# Recognition of a bacterial cyclic nucleotide-binding domain by a minibinder

The target is a bacterial protein containing a cyclic nucleotide-binding domain. Its site is mostly helical, with nonpolar side chains bordered by charged groups and neighbouring strands. The binder has 76 residues and meets this surface with its third and fourth helices. All structures and effects described here come from computation, not measurement.

Target sequence: MLSVRKILILKKVPLFKDMTADALSILSSIAEEKVFGKSNQVFEKGDQGSSLYIIIDGSIRIHDAYDVQKASKTLAILKEGDFFGELSILGNESRSASATAVDDSVLLEIGQEPFHRMLMENFDLSKNLISTLADRIRQLTNKLQD

Starting binder: DIEEVVEEALEVLDRVDDRDDKIEFLREMVEGMGDGDEVVEFLEELLEFVDPRGASVLYEVAIEYRAVLREEAAAQ

Computed backbone of the complex, before any changes:
Amino acid sequence: MLSVRKILILKKVPLFKDMTADALSILSSIAEEKVFGKSNQVFEKGDQGSSLYIIIDGSIRIHDAYDVQKASKTLAILKEGDFFGELSILGNESRSASATAVDDSVLLEIGQEPFHRMLMENFDLSKNLISTLADRIRQLTNKLQD
Amino acid sequence: DIEEVVEEALEVLDRVDDRDDKIEFLREMVEGMGDGDEVVEFLEELLEFVDPRGASVLYEVAIEYRAVLREEAAAQ
């Protein structure tokens, strides 16, 4: 993927709202494109994972691997602009759920260490992370209300 | 009443030295709230006042809470 195109895509991601051109350029340089075919797993619950993923095309199902009667229980369907794997930010964490491509999908993968460094050096990114998490909590809270 | 909880959280972030202790205190505050709507209000209010060090504690607490809530959603 061309660097300019990657930067333009990253600029549209809510997590990266209001970041400077320099910060977006750094993100572009550390982000690695990954392609997953329909039904391919990105990772499995229990895996040791250190990467955050951003969906730039397609959709990803977050699911529990233990619902044998329904194959697995869907926790969320994430789409273009969403991210997942953020527990890796806490370090030394196994994946708390599985992630599988619903459609052919293109993701950007960012390693935990470079992302954590970006968080420490970019207060706007830290604020955006908190704001995005608050929105996710609001969405989950609404689902839990009958 | 949310203003009192936010003020207490800001005092913890300012006066407690140990990062793990800060996280523990804020986690307990969040766990003591009635639902996710209160947690969202808490996070959004605190966000207006935190500095970079406070933000790092806050996003860790937020990540943990979201993970708990996701497990609750899966149980339904």

## 1. Y59F

Against the starting design, the Y59F variant is predicted to lose heavily on affinity. Y59, on binder helix 4, lies against the target's I89, L119, S126, L129 and I130. Phenylalanine gives up I89 and S126 for F115 and L133, while binder I63 slips off target I89 and L90. The hydroxyl may help position the ring, although no hydrogen bond to it is evident.

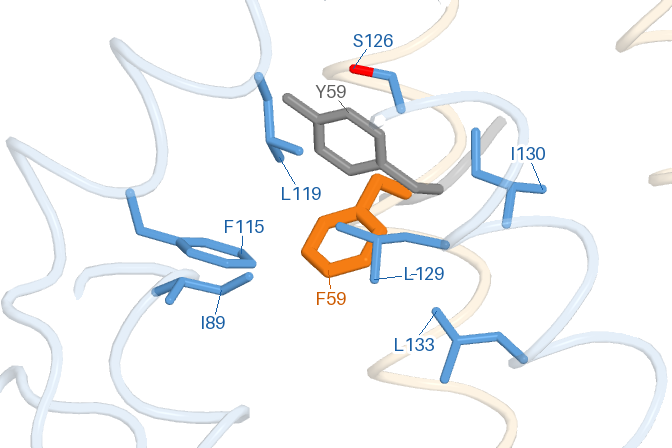
Y59F near target I89, F115, S126 and L133, with the old side chain gray, the new one orange and target residues blue. The close-ups each come from a single predicted structure, whose polar contacts are dashed; the description keeps to bonds found in a majority of the models.

## 2. Y65W

In the Y65W variant, the modelled interaction with the target is greatly weakened. Y65, on helix 4, rests on target I137. With tryptophan, the binder has no reliable placement. The larger ring may not fit, but there are no dependable contacts to confirm this.

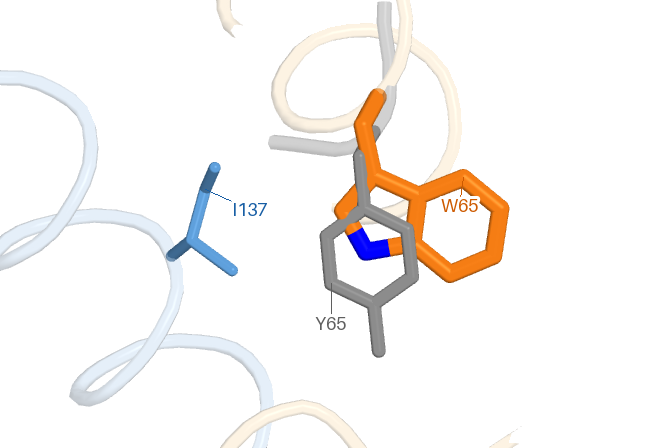
Y65W beside target I137.

## 3. I63V

With I63V, predicted binding falls far below that of the starting design. I63 reaches from helix 4 to the target's E86, L87, I89, L90 and L133. Valine is only one carbon smaller, yet the complex becomes uncertain, suggesting that this largely nonpolar patch needs isoleucine's reach.

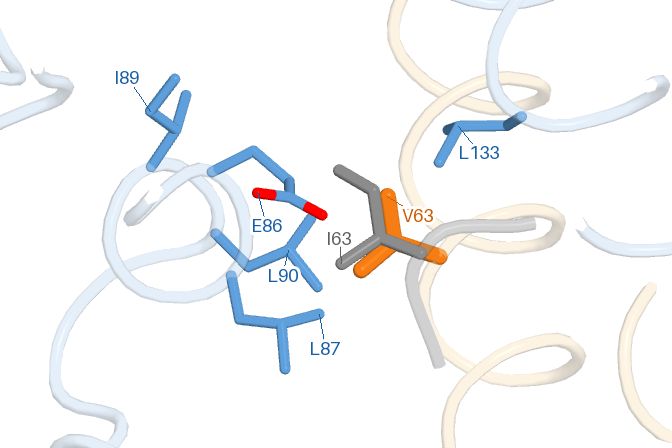
I63V among target E86, L87, I89, L90 and L133.

## 4. P52G

The P52G variant loses by a wide margin on predicted affinity. Early in helix 4, the proline ring sits against target F123, which glycine only grazes. Lost nonpolar contact and a more flexible backbone could both contribute.

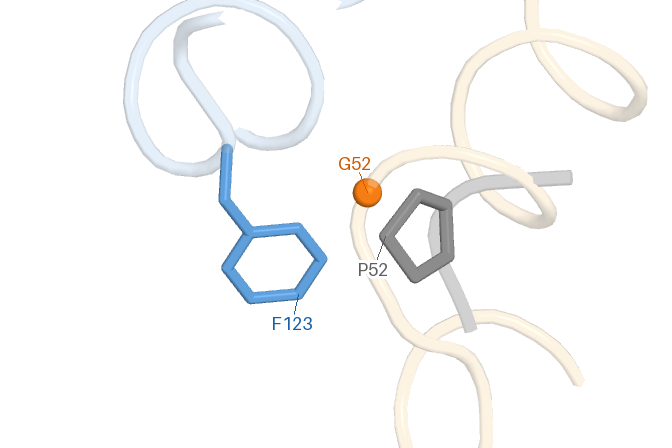
P52G beside target F123.

## 5. R70Y

In the R70Y variant, the computed interaction is strengthened. R70, late in helix 4, touches target L75 and hydrogen-bonds to S96. Tyrosine gives up that bond but contacts the target's I62, L75 and L140, so an aromatic ring appears to suit this nonpolar cluster. Elsewhere, binder E60 gains a hydrogen bond to the backbone of target I89, while binder I63 loses some packing. R70Y is carried forward.

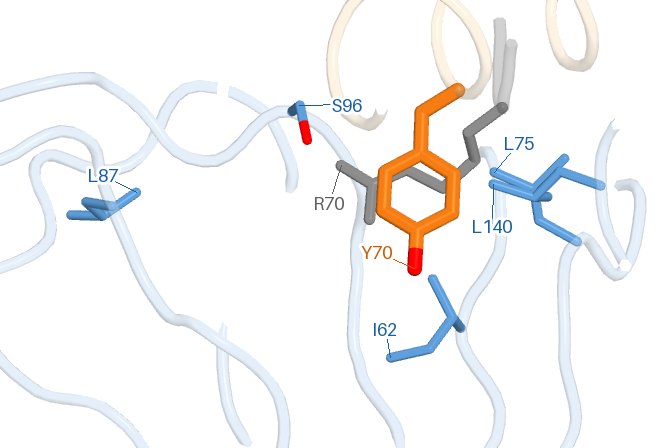
R70Y with target I62, L75, S96 and L140.

## 6. L47H/A55I

For L47H/A55I, predicted binding is much weaker than for the best design so far. On helix 3, histidine retains leucine's contacts with target K127 and I130. On helix 4, A55 lies against target F123, whereas isoleucine meets S126. Added polarity at 47 or added bulk at 55 may be responsible, but the pair does not separate them.

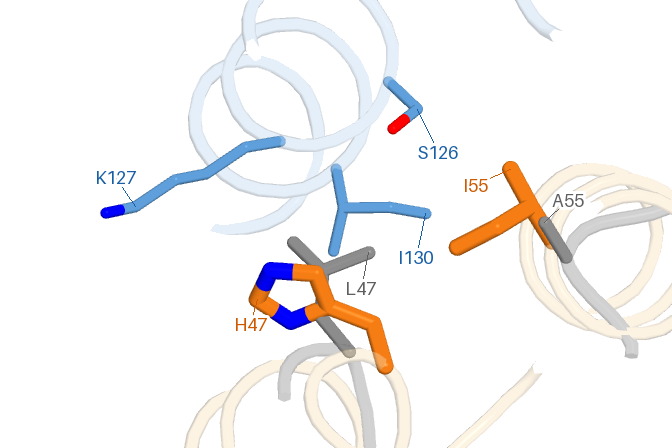
L47H/A55I near target S126, K127 and I130, with the earlier binder laid onto the new pose.

## 7. D37H/R66Q

Against the best design so far, the D37H/R66Q variant wins on predicted affinity. D37, on helix 3, only brushes the target, while histidine rests on T141 and hydrogen-bonds to N142. On helix 4, R66 forms a salt bridge with target E86 but lies close to the positively charged R136. Glutamine gives up packing on target I137 and L140, yet holds E86 through a hydrogen bond without that repulsion. Binder I63 also regains target I89 and L90. Either replacement could account for the gain, and both join R70Y.

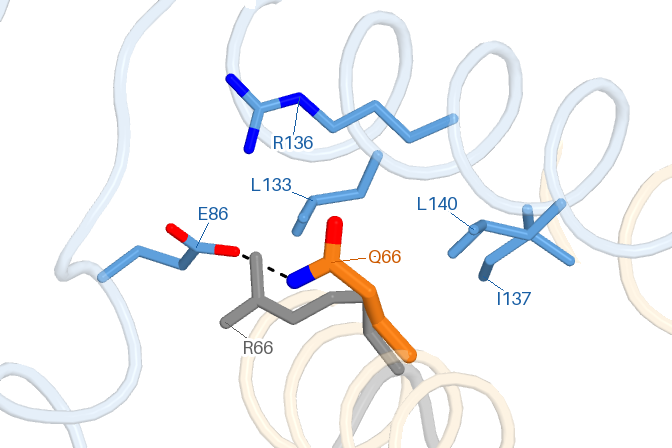
R66Q with target E86, R136, I137 and L140.

## 8. A67R/Y70E

In the A67R/Y70E variant, the interaction is predicted to weaken. A67, on helix 4, scarcely reaches target L87. Arginine adds a salt bridge to target E93 and a hydrogen bond to the S94 backbone. Glutamate at 70 keeps target L75 and bonds to S96, but abandons I62 and L140. The new polar links plausibly fail to repay the lost ring packing, though neither replacement is tested alone.

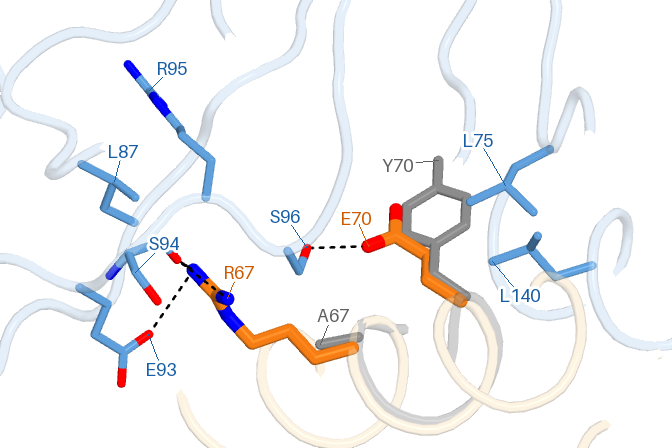
A67R/Y70E with target L75, E93, S94, S96 and L140.

## 9. E60Y

With E60Y, predicted binding is essentially unchanged. At this helix 4 position, glutamate and tyrosine both lie against target L90. The ring finds no additional partner, which may explain the tie, and E60 stays.

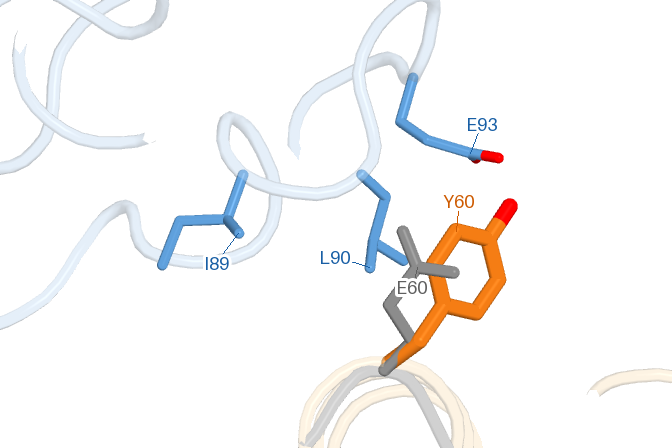
E60Y near target I89, L90 and E93.

## 10. V40A

The V40A variant ties on predicted affinity with the best design so far. V40, on helix 3, contacts the target's A134, I137 and R138, and alanine loses I137. New contacts from binder D35 to target T141 and from binder E44 to target A134 may compensate. Valine is retained.

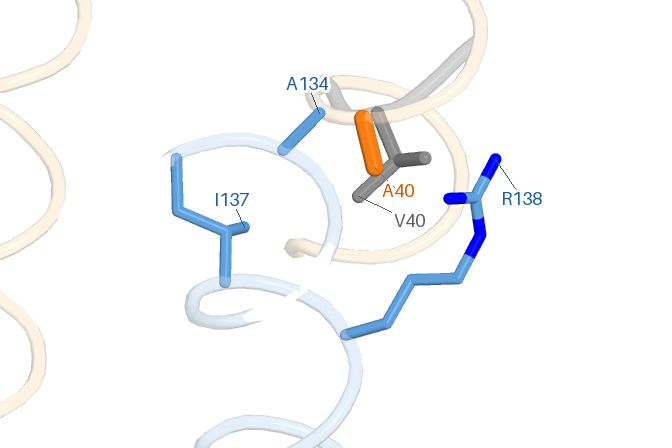
V40A against target A134, I137 and R138.

## 11. V50I/A67S

In the V50I/A67S variant, the modelled interaction is preserved. Isoleucine, in the loop before helix 4, packs against target F123, which valine only skims. Serine at 67 remains marginal, brushing target L87 and S96. These peripheral changes bring no net gain and are not kept.

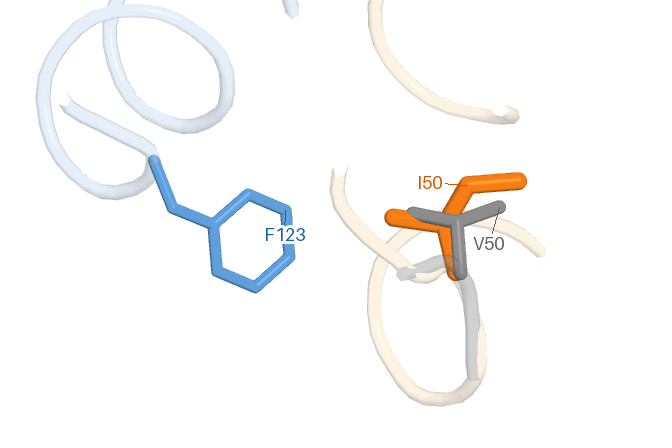
V50I beside target F123.

## 12. D35S/A67P

For D35S/A67P, predicted binding drops sharply. Beforehand, D35 in the loop preceding helix 3 hydrogen-bonds to target Q145, and A67 makes little contact. The variant cannot be placed with confidence. Proline lacks the backbone hydrogen-bond donor a helix uses, so disruption of helix 4 is a likely cause, although an effect of the serine cannot be excluded.

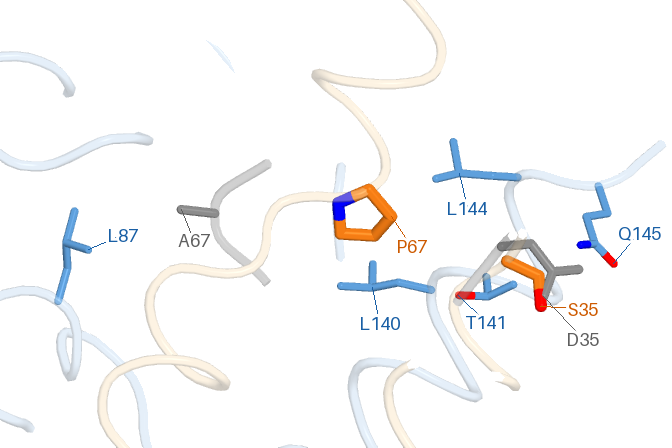
D35S/A67P laid onto the earlier design's pose, near target L87, T141 and Q145.

## 13. D35E

The D35E variant is level with the best design so far on predicted affinity. Glutamate keeps both the negative charge and the hydrogen bond to target Q145. The loop appears to absorb the extra length without benefit, and D35 remains.

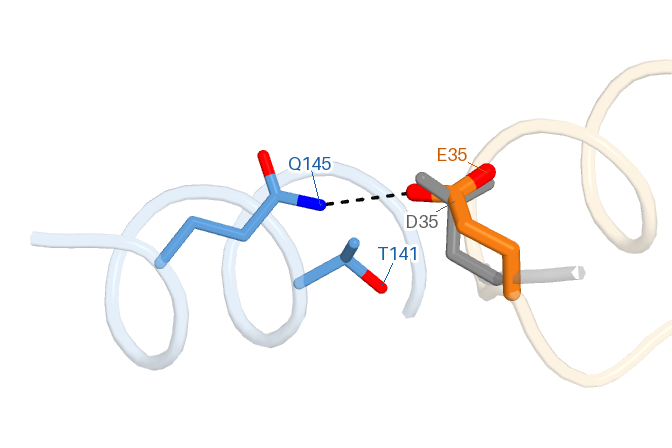
D35E near target T141 and Q145.

## 14. L43M/L69V

In the L43M/L69V variant, the computed interaction holds steady. L43, on helix 3, touches target A134, and the flexible methionine extends to I130, L133 and I137 as well. On helix 4, valine keeps target L140 but loses leucine's contacts with I137 and L144. A gain may offset a loss, or both may matter little. Neither is adopted.

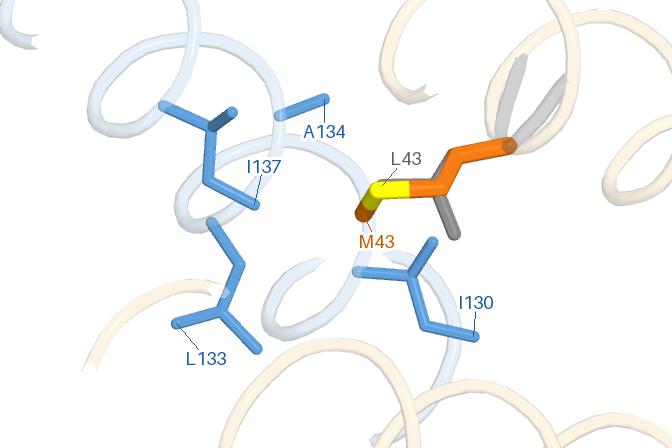
L43M among target I130, L133, A134 and I137.

## 15. V39F

With V39F, predicted binding stays about the same. V39, on helix 3, has no consistent target partner, whereas phenylalanine reaches I137. Binder V40, Y65 and L69 already touch that residue, so further cover may add little. V39 is kept.

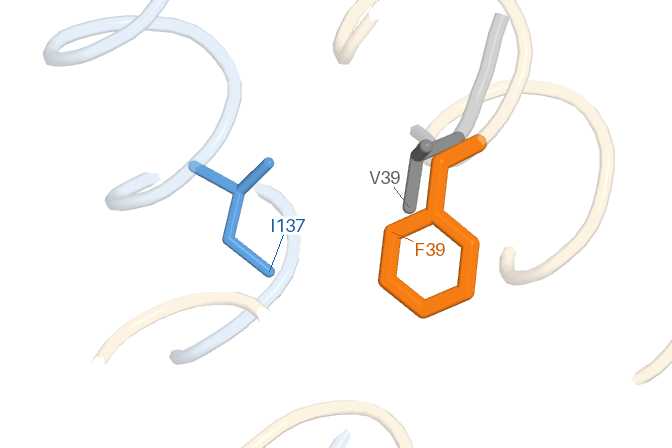
V39F beside target I137.

## 16. A74R

Against the best design so far, the A74R variant draws even on predicted affinity. At the end of helix 4, alanine touches target D64. Arginine makes a salt bridge with it, contacts L75 and hydrogen-bonds to the S96 backbone. However, it also approaches the target's positive K45, and binder Y70 shifts from target I62 to A76. These effects may cancel, and alanine stays.

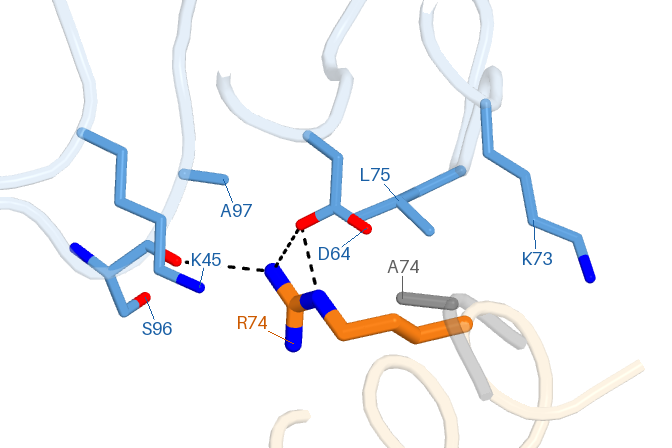
A74R with target K45, D64, L75 and S96.

## 17. L43F

In the L43F variant, the predicted interaction is maintained. Phenylalanine exchanges leucine's contact with target A134 for one with I137. Together with the methionine variant, this suggests that position 43 accepts several nonpolar shapes. Leucine is retained.

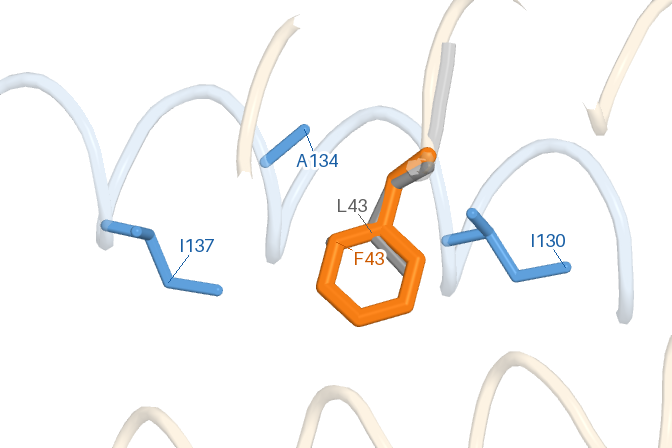
L43F near target I130, A134 and I137.

## 18. D35E/H37K

For D35E/H37K, predicted binding is comparable to that of the best design so far. Glutamate here has no stable contact with target Q145. Lysine loses histidine's hydrogen bond to target N142 and only grazes T141. The tie suggests that these polar links at the edge are dispensable, and the pair is not carried forward.

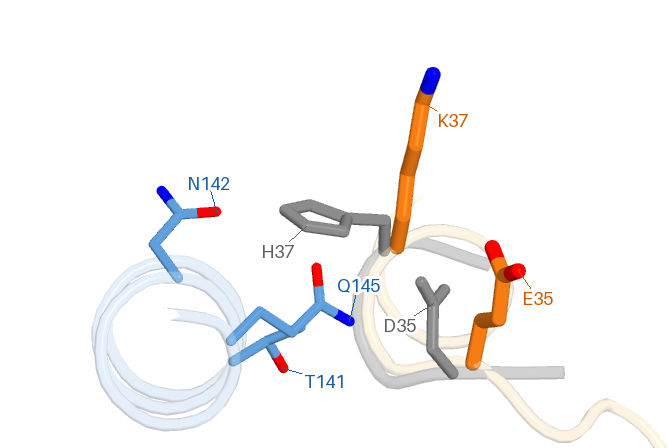
D35E/H37K near target T141, N142 and Q145.

## What the target asks of a binder

The best design overall is D37H/R66Q/R70Y. It has a confidently modelled interface and is predicted to bind far better than the starting design.

Final binder: DIEEVVEEALEVLDRVDDRDDKIEFLREMVEGMGDGHEVVEFLEELLEFVDPRGASVLYEVAIEYQAVLYEEAAAQ

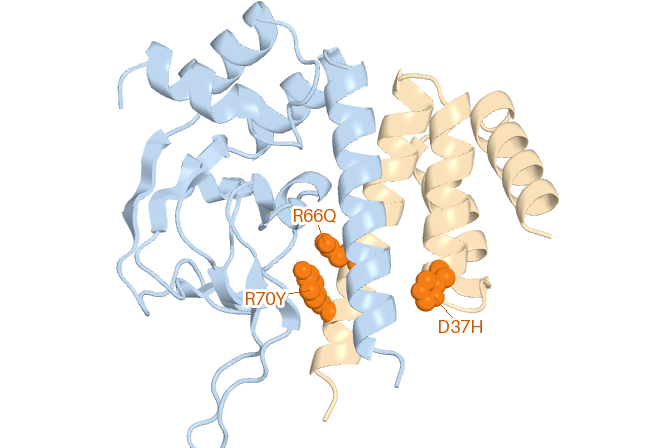
The final complex, with the target pale blue, the binder pale orange and side chains that differ from the start as orange spheres.

The predictions favor a closely fitted helix 4. Binder P52 covers target F123, Y59 lies among L119, L129 and I130, I63 fills the patch around L87, I89 and L90, and Y65 rests on I137. Even conservative replacements at 59, 63 and 65 are costly in the models, as is glycine at 52. Position 70 does best with tyrosine, whose ring spans target I62, L75 and L140. Neutral glutamine at 66, near target E86 and R136, is favored together with histidine at 37.

Positions 39, 40 and 43 tolerate different nonpolar side chains, and 35, 60 and 74 also allow some variation. The predictions argue against changing L47 and A55 together to histidine and isoleucine and, more tentatively, against proline inside helix 4. Extra salt bridges at the rim bring no predicted gain in these variants, so the fit of the central side chains takes priority.